The binder covers a largely hydrophobic surface of a bacterial DUF192 domain-containing protein, where a helix bearing phenylalanine and leucine lies beside loops rich in aromatic side chains. The binder is a nanobody with three binding loops, CDR1 to CDR3, on a supporting framework. All structures and binding effects described here are predicted by computer, not measured in a laboratory.

Target sequence: MIQQPLKSVKIYLESNPAFRITAGLCQTFSTRLLGFVFKNTLDADYGLFFPGTTSSIVNSAIHMFFVNFNLAVFWLDENYSVVDKVLAQRWHPFYAPSKPARHILELHESRLADISIGDRLIISNEK

Starting nanobody: QVQLQESGGGLVQAGGSLRLSCAASGNSYDLYFMGWYRQAPGKEREFVAAITYGGITKYADSVKGRFTISRDNAKNTVYLQMNSLKPEDTAVYYCASGAPGYWGQGTQVTVSS

This is the structural model for those sequences.
Amino acid sequence: MIQQPLKSVKIYLESNPAFRITAGLCQTFSTRLLGFVFKNTLDADYGLFFPGTTSSIVNSAIHMFFVNFNLAVFWLDENYSVVDKVLAQRWHPFYAPSKPARHILELHESRLADISIGDRLIISNEK
Amino acid sequence: QVQLQESGGGLVQAGGSLRLSCAASGNSYDLYFMGWYRQAPGKEREFVAAITYGGITKYADSVKGRFTISRDNAKNTVYLQMNSLKPEDTAVYYCASGAPGYWGQGTQVTVSS
């Protein structure tokens, strides 16, 4: 099994500048398919960011196959505002947003309460 | 687009066996992950077993050692061999793929005591 390190982005919350997350950038087909598949742990200050090119309900749905922990999942519009969120449970197969979304952010389950629907995220390429 | 059709359910006595099949159609990436879920009356749908295209498997604790998931990639078909069946295995069994939002119609398994 061959894996490449992901490029990272920094994610900040406009409404709470103390909120800071490092997220792996899932831009290729294989990284988008895998996400957290086969990972055993997830740090509370790490996540995965799935940038998209179109806003959609269907194309923004996620799967939880072979994901060993719950995830706080946030769906974002083209301006990085949260349009929906869910606690995705590891034994359920699928989740989709209730509204069209462009981007997806997957975080440690403890982060679900840190970000509210309507919040705006700031994505930075700082290393 | 994904289509899933389960078969092989039925009525069986406790201790018996059944083999479920899920015939799938769709592109290979949508069918990369396949799995079985079940729903008993009045309960939420629960995970049973999953398999990758390459044959890596995972099982719910309640079925480990009794159920075996397998797949035939040439036929796009996933199987669930269910042995040592118990009344608590009674449920509608659903096939699912990694393409979110697509379930099969389900197949009823009833285990009598």

Numbering runs sequentially along each chain, not by an antibody scheme. Every edit is to the binder, and each step is compared with the current lead, initially the starting nanobody.

## Step 1: Positions 28, 31 and 52

What follows from isoleucine in place of Ser28 and histidine in place of Leu31 in CDR1, with serine in place of Thr52 in CDR2?

Result: A predicted loss, so the current lead stays. Positions 28 and 31 make no lasting target contact before or after. Lacking threonine's methyl group, Ser52 only grazes target Phe66, and binder Pro100 loses target Ile62 and His63. No single edit can be blamed.

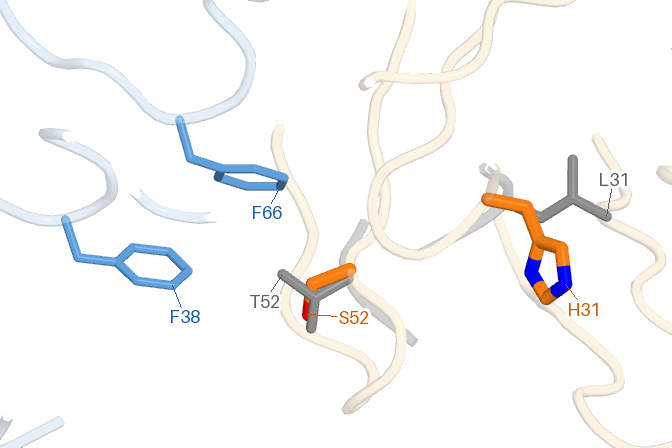
Serine in place of Thr52 and histidine in place of Leu31 near target Phe38 and Phe66, with old side chains gray, new ones orange and target residues blue. Only one of the repeated predictions is pictured each time, with dashes for its possible hydrogen bonds; the discussion ignores those that don't recur across predictions.

## Step 2: Positions 33 and 35

How does CDR1 respond to valine in place of Phe33 and tryptophan in place of Gly35?

Result: The pair is computed to be strongly unfavorable and is dropped. Binder Phe33 nestles among target Leu33, Val37, His63, Phe65 and Phe66, while Gly35 skims Phe65. The variant cannot be placed reliably. Valine may underfill the hydrophobic pocket, tryptophan may crowd it, or both.

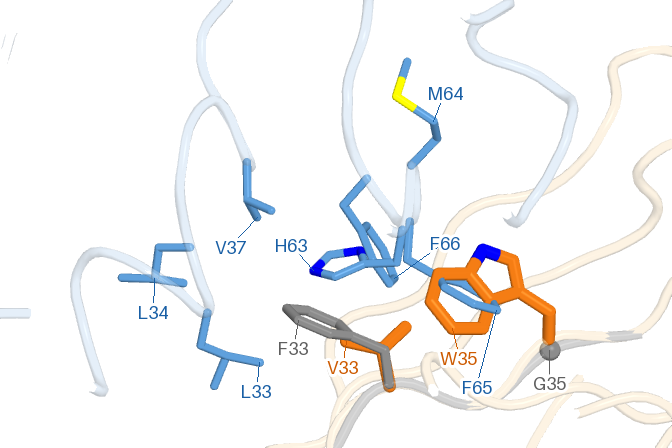
Valine in place of Phe33 and tryptophan in place of Gly35, overlaid on the earlier pose near target Leu33, His63, Phe65 and Phe66.

## Step 3: Position 98

What does proline in place of Gly98 do in CDR3?

Result: This edit brings a predicted gain and joins the current lead. Glycine only brushes target His63, Phe65 and Phe94, whereas proline rests against His63 and Phe65. Its ring probably supplies nonpolar surface and stiffens the loop. Binder Tyr37 also gains a hydrogen bond to the target's Trp91 backbone, Ala96 trades target Phe94 for Pro93, and Pro100 loses Ile62 and His63.

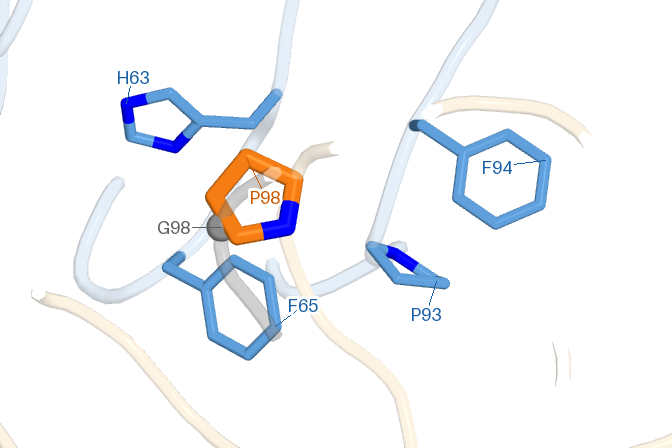
Proline in place of Gly98, with target His63, Phe65, Pro93 and Phe94.

## Step 4: Position 99

What comes of leucine in place of Ala99, the next residue in CDR3?

Result: A large predicted loss rules it out. Alanine lightly touches target Phe94, and with leucine the binding arrangement becomes uncertain. The loop may lack room for a bulkier side chain, even a hydrophobic one.

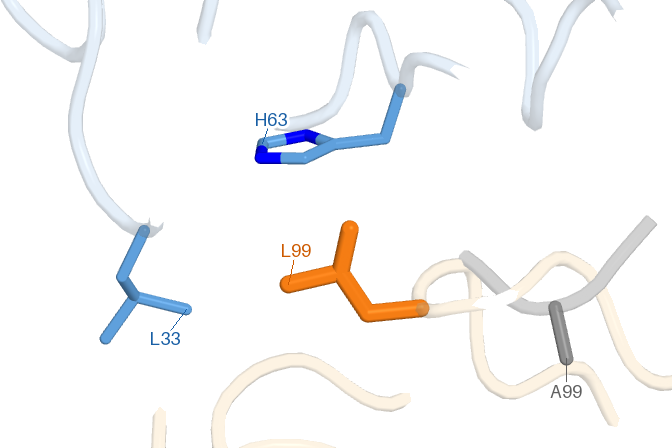
Leucine in place of Ala99, with target Leu33 and His63.

## Step 5: Positions 51 and 100

What happens with glutamine in place of Ile51 in CDR2 and alanine in place of Pro100 in CDR3?

Result: The current lead stays, as the pair is computed to be highly unfavorable. Ile51 only skims target Phe66, while Pro100 lies against target Ala61 and Phe94. No dependable arrangement emerges for the variant. Losing proline's ring could loosen CDR3, but glutamine might also disturb CDR2.

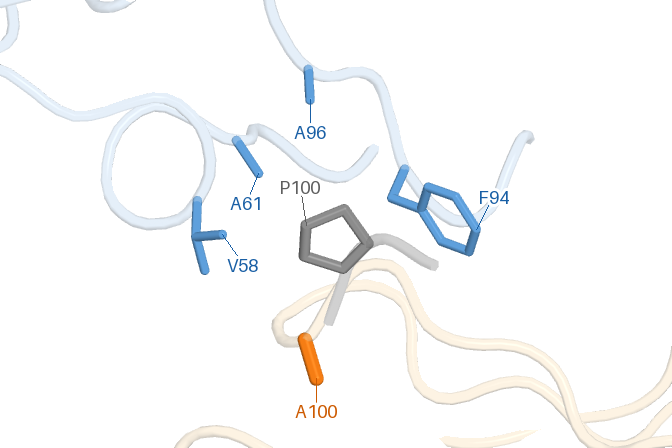
Alanine in place of Pro100, overlaid on the earlier pose near target Val58, Ala61 and Phe94.

## Step 6: Positions 33, 51 and 57

How does the binder fare with tyrosine in place of Phe33, glutamine in place of Ile51 and isoleucine in place of Thr57?

Result: The predicted loss is large, and none is kept. Tyr33 retains phenylalanine's partners and adds a hydrogen bond to the backbone of target Leu33. Positions 51 and 57 still graze target Phe66, while binder Pro100 loses target Ala61. These contacts explain little. Burying a hydroxyl may be costly, or Gln51, shared with step 5, may unsettle the fold.

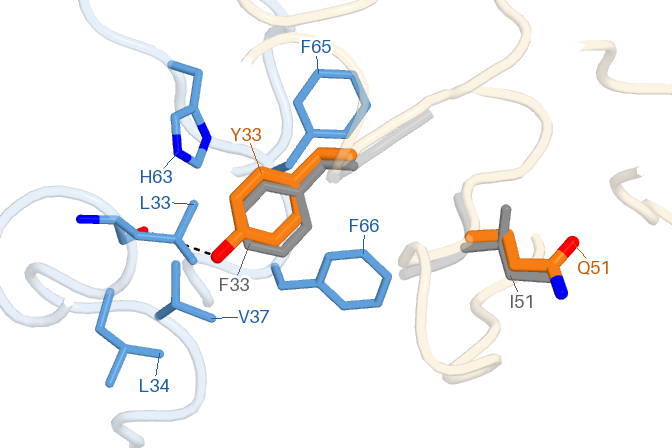
Tyrosine in place of Phe33 and glutamine in place of Ile51, with target Leu33, Val37, His63, Phe65 and Phe66.

## Step 7: Positions 52, 54 and 56

What if CDR2 carries serine in place of Thr52, glutamate in place of Gly54 and asparagine in place of Ile56?

Result: The set is computed to be favorable and enters the current lead. Asn56 keeps isoleucine's contact with target Phe38 and also reaches Phe66, where Ser52's contact fades. Position 54 stays clear of the target. Asparagine's flat amide may suit these aromatic rings, but the credit belongs to the set.

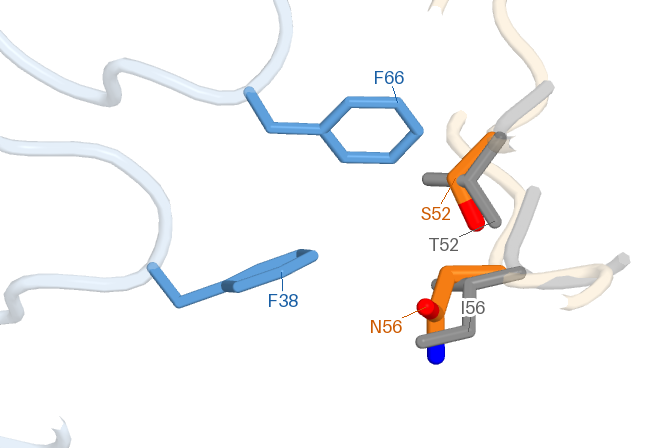
Asparagine in place of Ile56 and serine in place of Thr52, with target Phe38 and Phe66.

## Step 8: Position 102

What is the effect of threonine in place of Tyr102 in CDR3?

Result: It gives a large predicted loss and is discarded. Tyr102 has no persistent target contact, yet without it the binder's placement is unreliable. Contacts do not explain this; the ring may support the loop's shape.

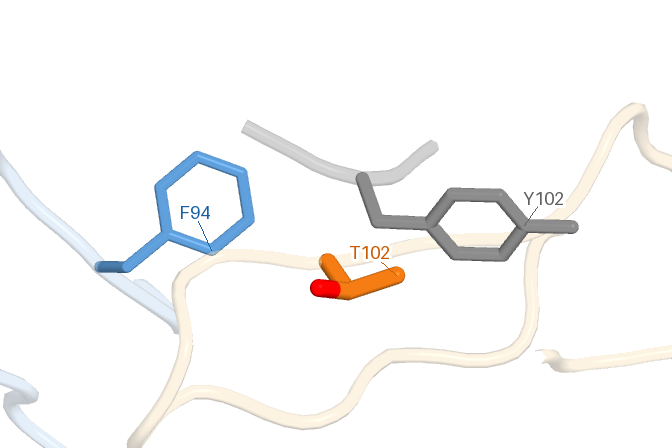
Threonine in place of Tyr102, overlaid on the earlier pose near target Phe94.

## Step 9: Positions 29 and 101

Where do isoleucine in place of Tyr29 and serine in place of Gly101 take the design?

Result: They are computed to be strongly unfavorable and are left behind. Binder Tyr29 spans Phe29 and Leu33 on the target helix, whereas the shorter isoleucine reaches only Phe29. Position 101 still brushes target Phe94, but neighboring Pro100 loses target Ala61. Reduced helix coverage or lost glycine flexibility could be responsible.

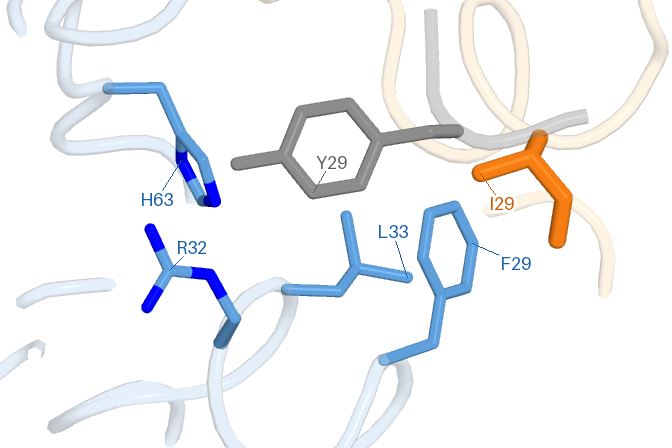
Isoleucine in place of Tyr29, with target Phe29, Arg32, Leu33 and His63.

## Step 10: Positions 28 and 29

What do proline in place of Ser28 and aspartate in place of Tyr29 do to CDR1?

Result: Another large predicted loss leaves the current lead unchanged. Ser28 skims target Phe29 and Tyr29 covers the helix, but the variant's position is uncertain. Aspartate brings charge to a hydrophobic patch, and proline may distort the loop.

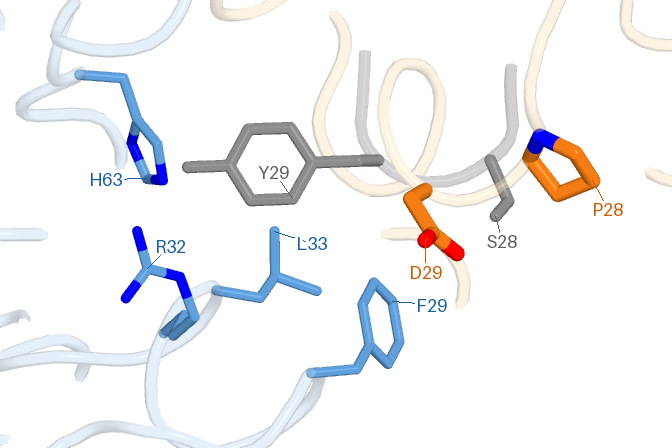
Aspartate in place of Tyr29 and proline in place of Ser28, with target Phe29, Arg32 and Leu33.

## Step 11: Positions 51, 52 and 97

What follows from arginine in place of Ile51, glycine in place of Ser52 and aspartate in place of Ser97?

Result: This combination is computed to be very unfavorable and is dropped. Ile51 and Ser52 lightly touch target Phe66, and Ser97 borders target Phe65, Pro93 and Phe94. The variant yields no trustworthy complex. New charges near these nonpolar residues may be costly, and glycine may slacken CDR2.

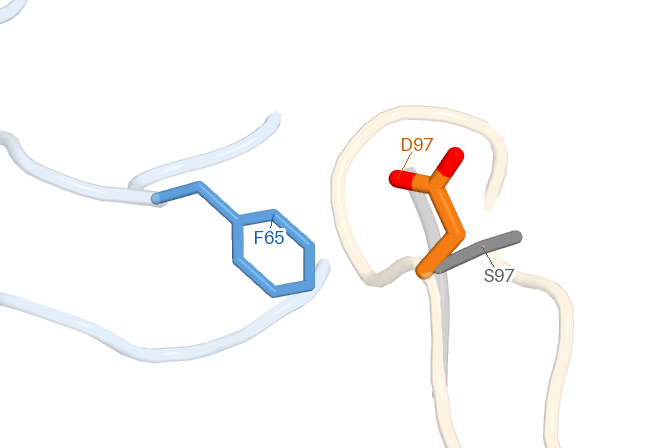
Aspartate in place of Ser97, overlaid on the earlier pose near target Phe65.

## Step 12: Position 32

What does tryptophan in place of Tyr32 do in CDR1?

Result: Predicted binding is essentially unchanged, so the current lead keeps tyrosine. Either ring leans on target Leu33, and the larger one finds no new partner.

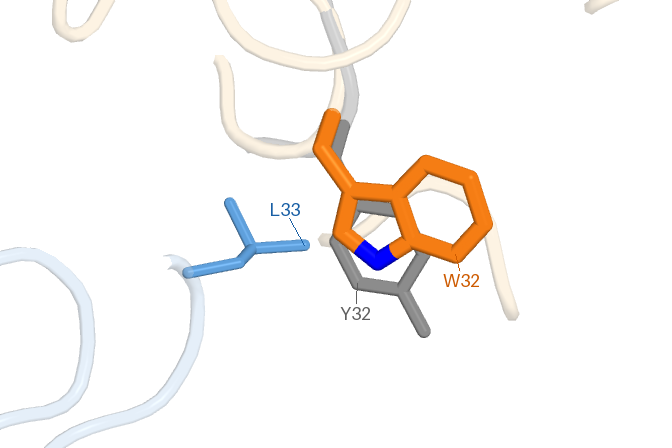
Tryptophan in place of Tyr32, with target Leu33.

## Step 13: Positions 32, 33 and 97

How do phenylalanine in place of Tyr32, serine in place of Phe33 and threonine in place of Ser97 work together?

Result: They produce a large predicted loss and are not retained. The variant cannot be positioned with certainty. The edits at 32 and 97 are chemically mild, so the likeliest cause is small, polar serine vacating the pocket around target Phe65 and Phe66, though it is not tested alone.

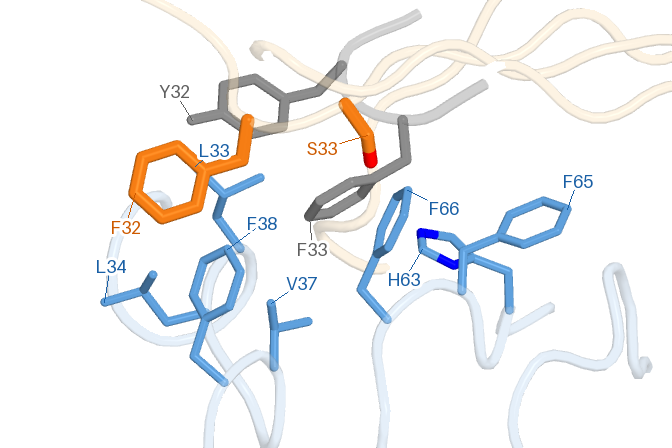
Serine in place of Phe33 and phenylalanine in place of Tyr32, with target Leu33, Val37, Phe65 and Phe66.

## Step 14: Positions 29, 32 and 33

What if CDR1 has serine in place of Tyr29, phenylalanine in place of Tyr32 and tyrosine in place of Phe33?

Result: The trio is computed to be unfavorable, and the current lead stands. Phe32 still meets target Leu33, but Ser29 loses that contact and Tyr33 loses target Val37. Binder Ser52 closes on target Phe66, while Tyr37 leaves Phe65. Thinner hydrophobic coverage is a plausible cause.

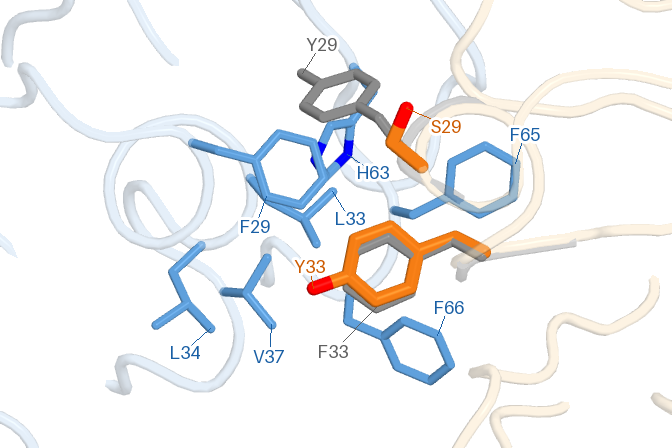
Tyrosine in place of Phe33 and serine in place of Tyr29, with target Phe29, Leu33, Val37 and Phe65.

## Step 15: Position 28

What comes of glutamate in place of Ser28 in CDR1?

Result: There is neither a clear predicted gain nor a loss, and serine stays. The longer glutamate lies along target Phe29, which serine merely grazes. This edge position seems to tolerate charge without profiting from the added contact.

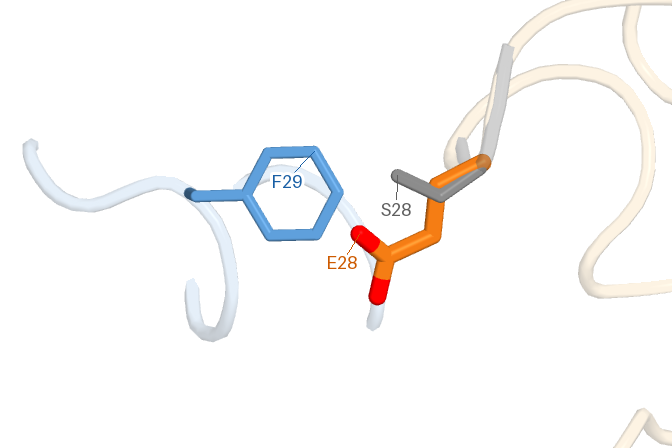
Glutamate in place of Ser28, with target Phe29.

## Step 16: Positions 31 and 32

What happens with isoleucine in place of Leu31 alongside tryptophan in place of Tyr32?

Result: The pair gives a predicted gain and joins the current lead. Position 31 stays off the target, Trp32 keeps the contact with target Leu33, and binder Tyr37 loses target Phe65, so contacts offer no explanation. Since tryptophan alone is neutral in step 12, isoleucine or the pairing appears responsible, perhaps by shaping CDR1.

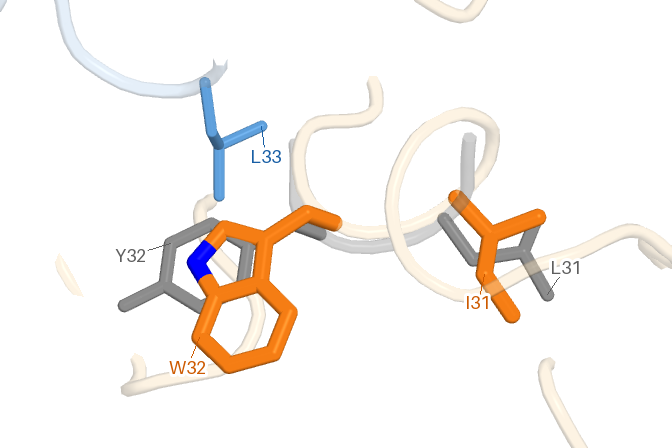
Tryptophan in place of Tyr32 and isoleucine in place of Leu31, with target Leu33.

## Step 17: Position 33

What does leucine in place of Phe33 do by itself?

Result: It is computed to be strongly unfavorable, so phenylalanine stays. The binder shifts, and leucine picks up target Leu34 and Phe38 while losing His63 and Phe65. Binder Tyr37 moves from target Pro93 to Phe66, Tyr29 loses target Leu33, and Ala50 loses Phe65. Hydrophobicity alone seems insufficient: the flat ring probably holds the binder in register.

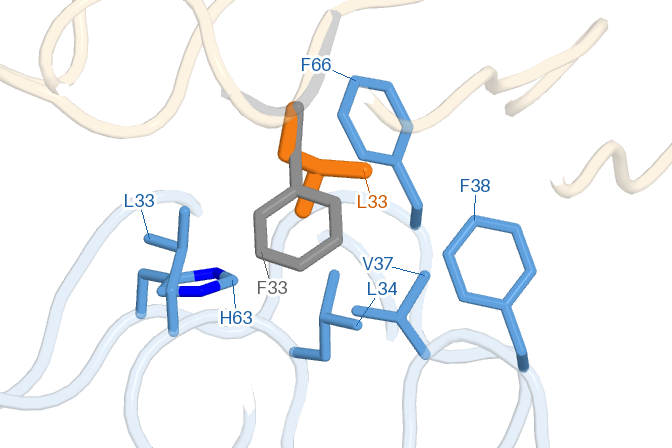
Leucine in place of Phe33, with the old binder overlaid on the new pose near target Leu33, Leu34, Phe38, His63 and Phe66.

## Step 18: Positions 29, 52 and 56

What is the effect of phenylalanine in place of Tyr29, threonine in place of Ser52 and threonine in place of Asn56?

Result: A large predicted loss keeps these edits out. The new phenylalanine holds target Phe29 but not Leu33. Thr52 regains target Phe66, while Thr56 loses Phe38 and only skims Phe66. Binder Pro100 leaves target Ala61 and Phe94, although Tyr102 gains a hydrogen bond to the target's Val58 backbone. With changes across all three loops, the cause cannot be isolated.

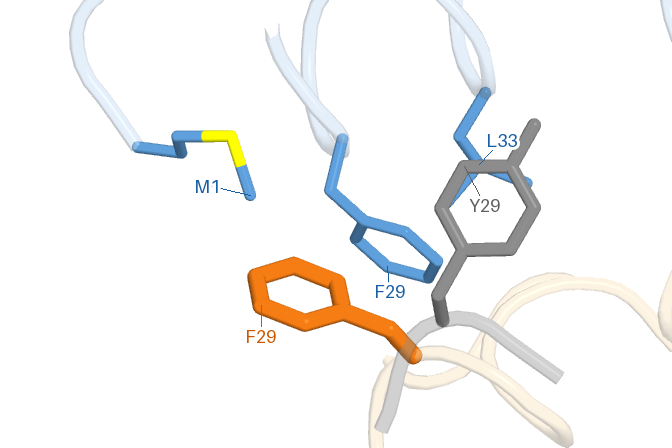
Phenylalanine in place of Tyr29, with the old binder overlaid on the new pose near target Phe29 and Leu33.

## The resulting design

The best design comes from step 16 and carries Ile31, Trp32, Ser52, Glu54, Asn56 and Pro98. It shows a large predicted gain over the start, with a confidently modelled interface.

Final nanobody: QVQLQESGGGLVQAGGSLRLSCAASGNSYDIWFMGWYRQAPGKEREFVAAISYEGNTKYADSVKGRFTISRDNAKNTVYLQMNSLKPEDTAVYYCASPAPGYWGQGTQVTVSS

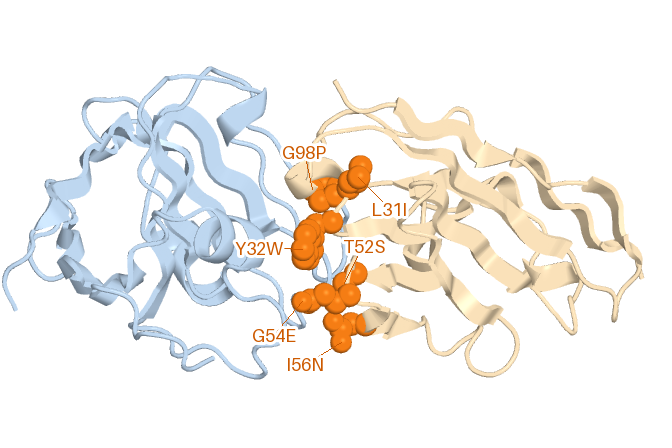
The final complex, with the target pale blue, the binder pale orange and side chains that differ from the start as orange spheres.

## What this target wants

The predictions favor phenylalanine at binder position 33, set among target Leu33, Val37, His63, Phe65 and Phe66. Along the target helix they favor Tyr29, whose tested replacements never retain a modelled contact with Leu33, and an aromatic ring at 32, best as tryptophan paired with Ile31.

In CDR3, they favor Pro98 against target His63 and Phe65, a small residue at 99, Pro100 against Val58, Ala61 and Phe94, and Tyr102. In CDR2, Ser52, Glu54 and Asn56 are favored as a set, with Asn56 meeting target Phe38 and Phe66. Binder Ala50 and Lys58 also meet Phe66, and framework Tyr37, Phe47 and Trp103 cover target Trp91, Pro93 and Phe94, though none of these is varied.

The predictions argue against shrinking position 33, enlarging 99 or removing the ring at 102. More tentatively, since these edits come in combinations, they discourage tyrosine at 33, aspartate at 29 or 97, and polar or charged replacements for Ile51. An extra contact or hydrogen bond does not by itself ensure a predicted gain.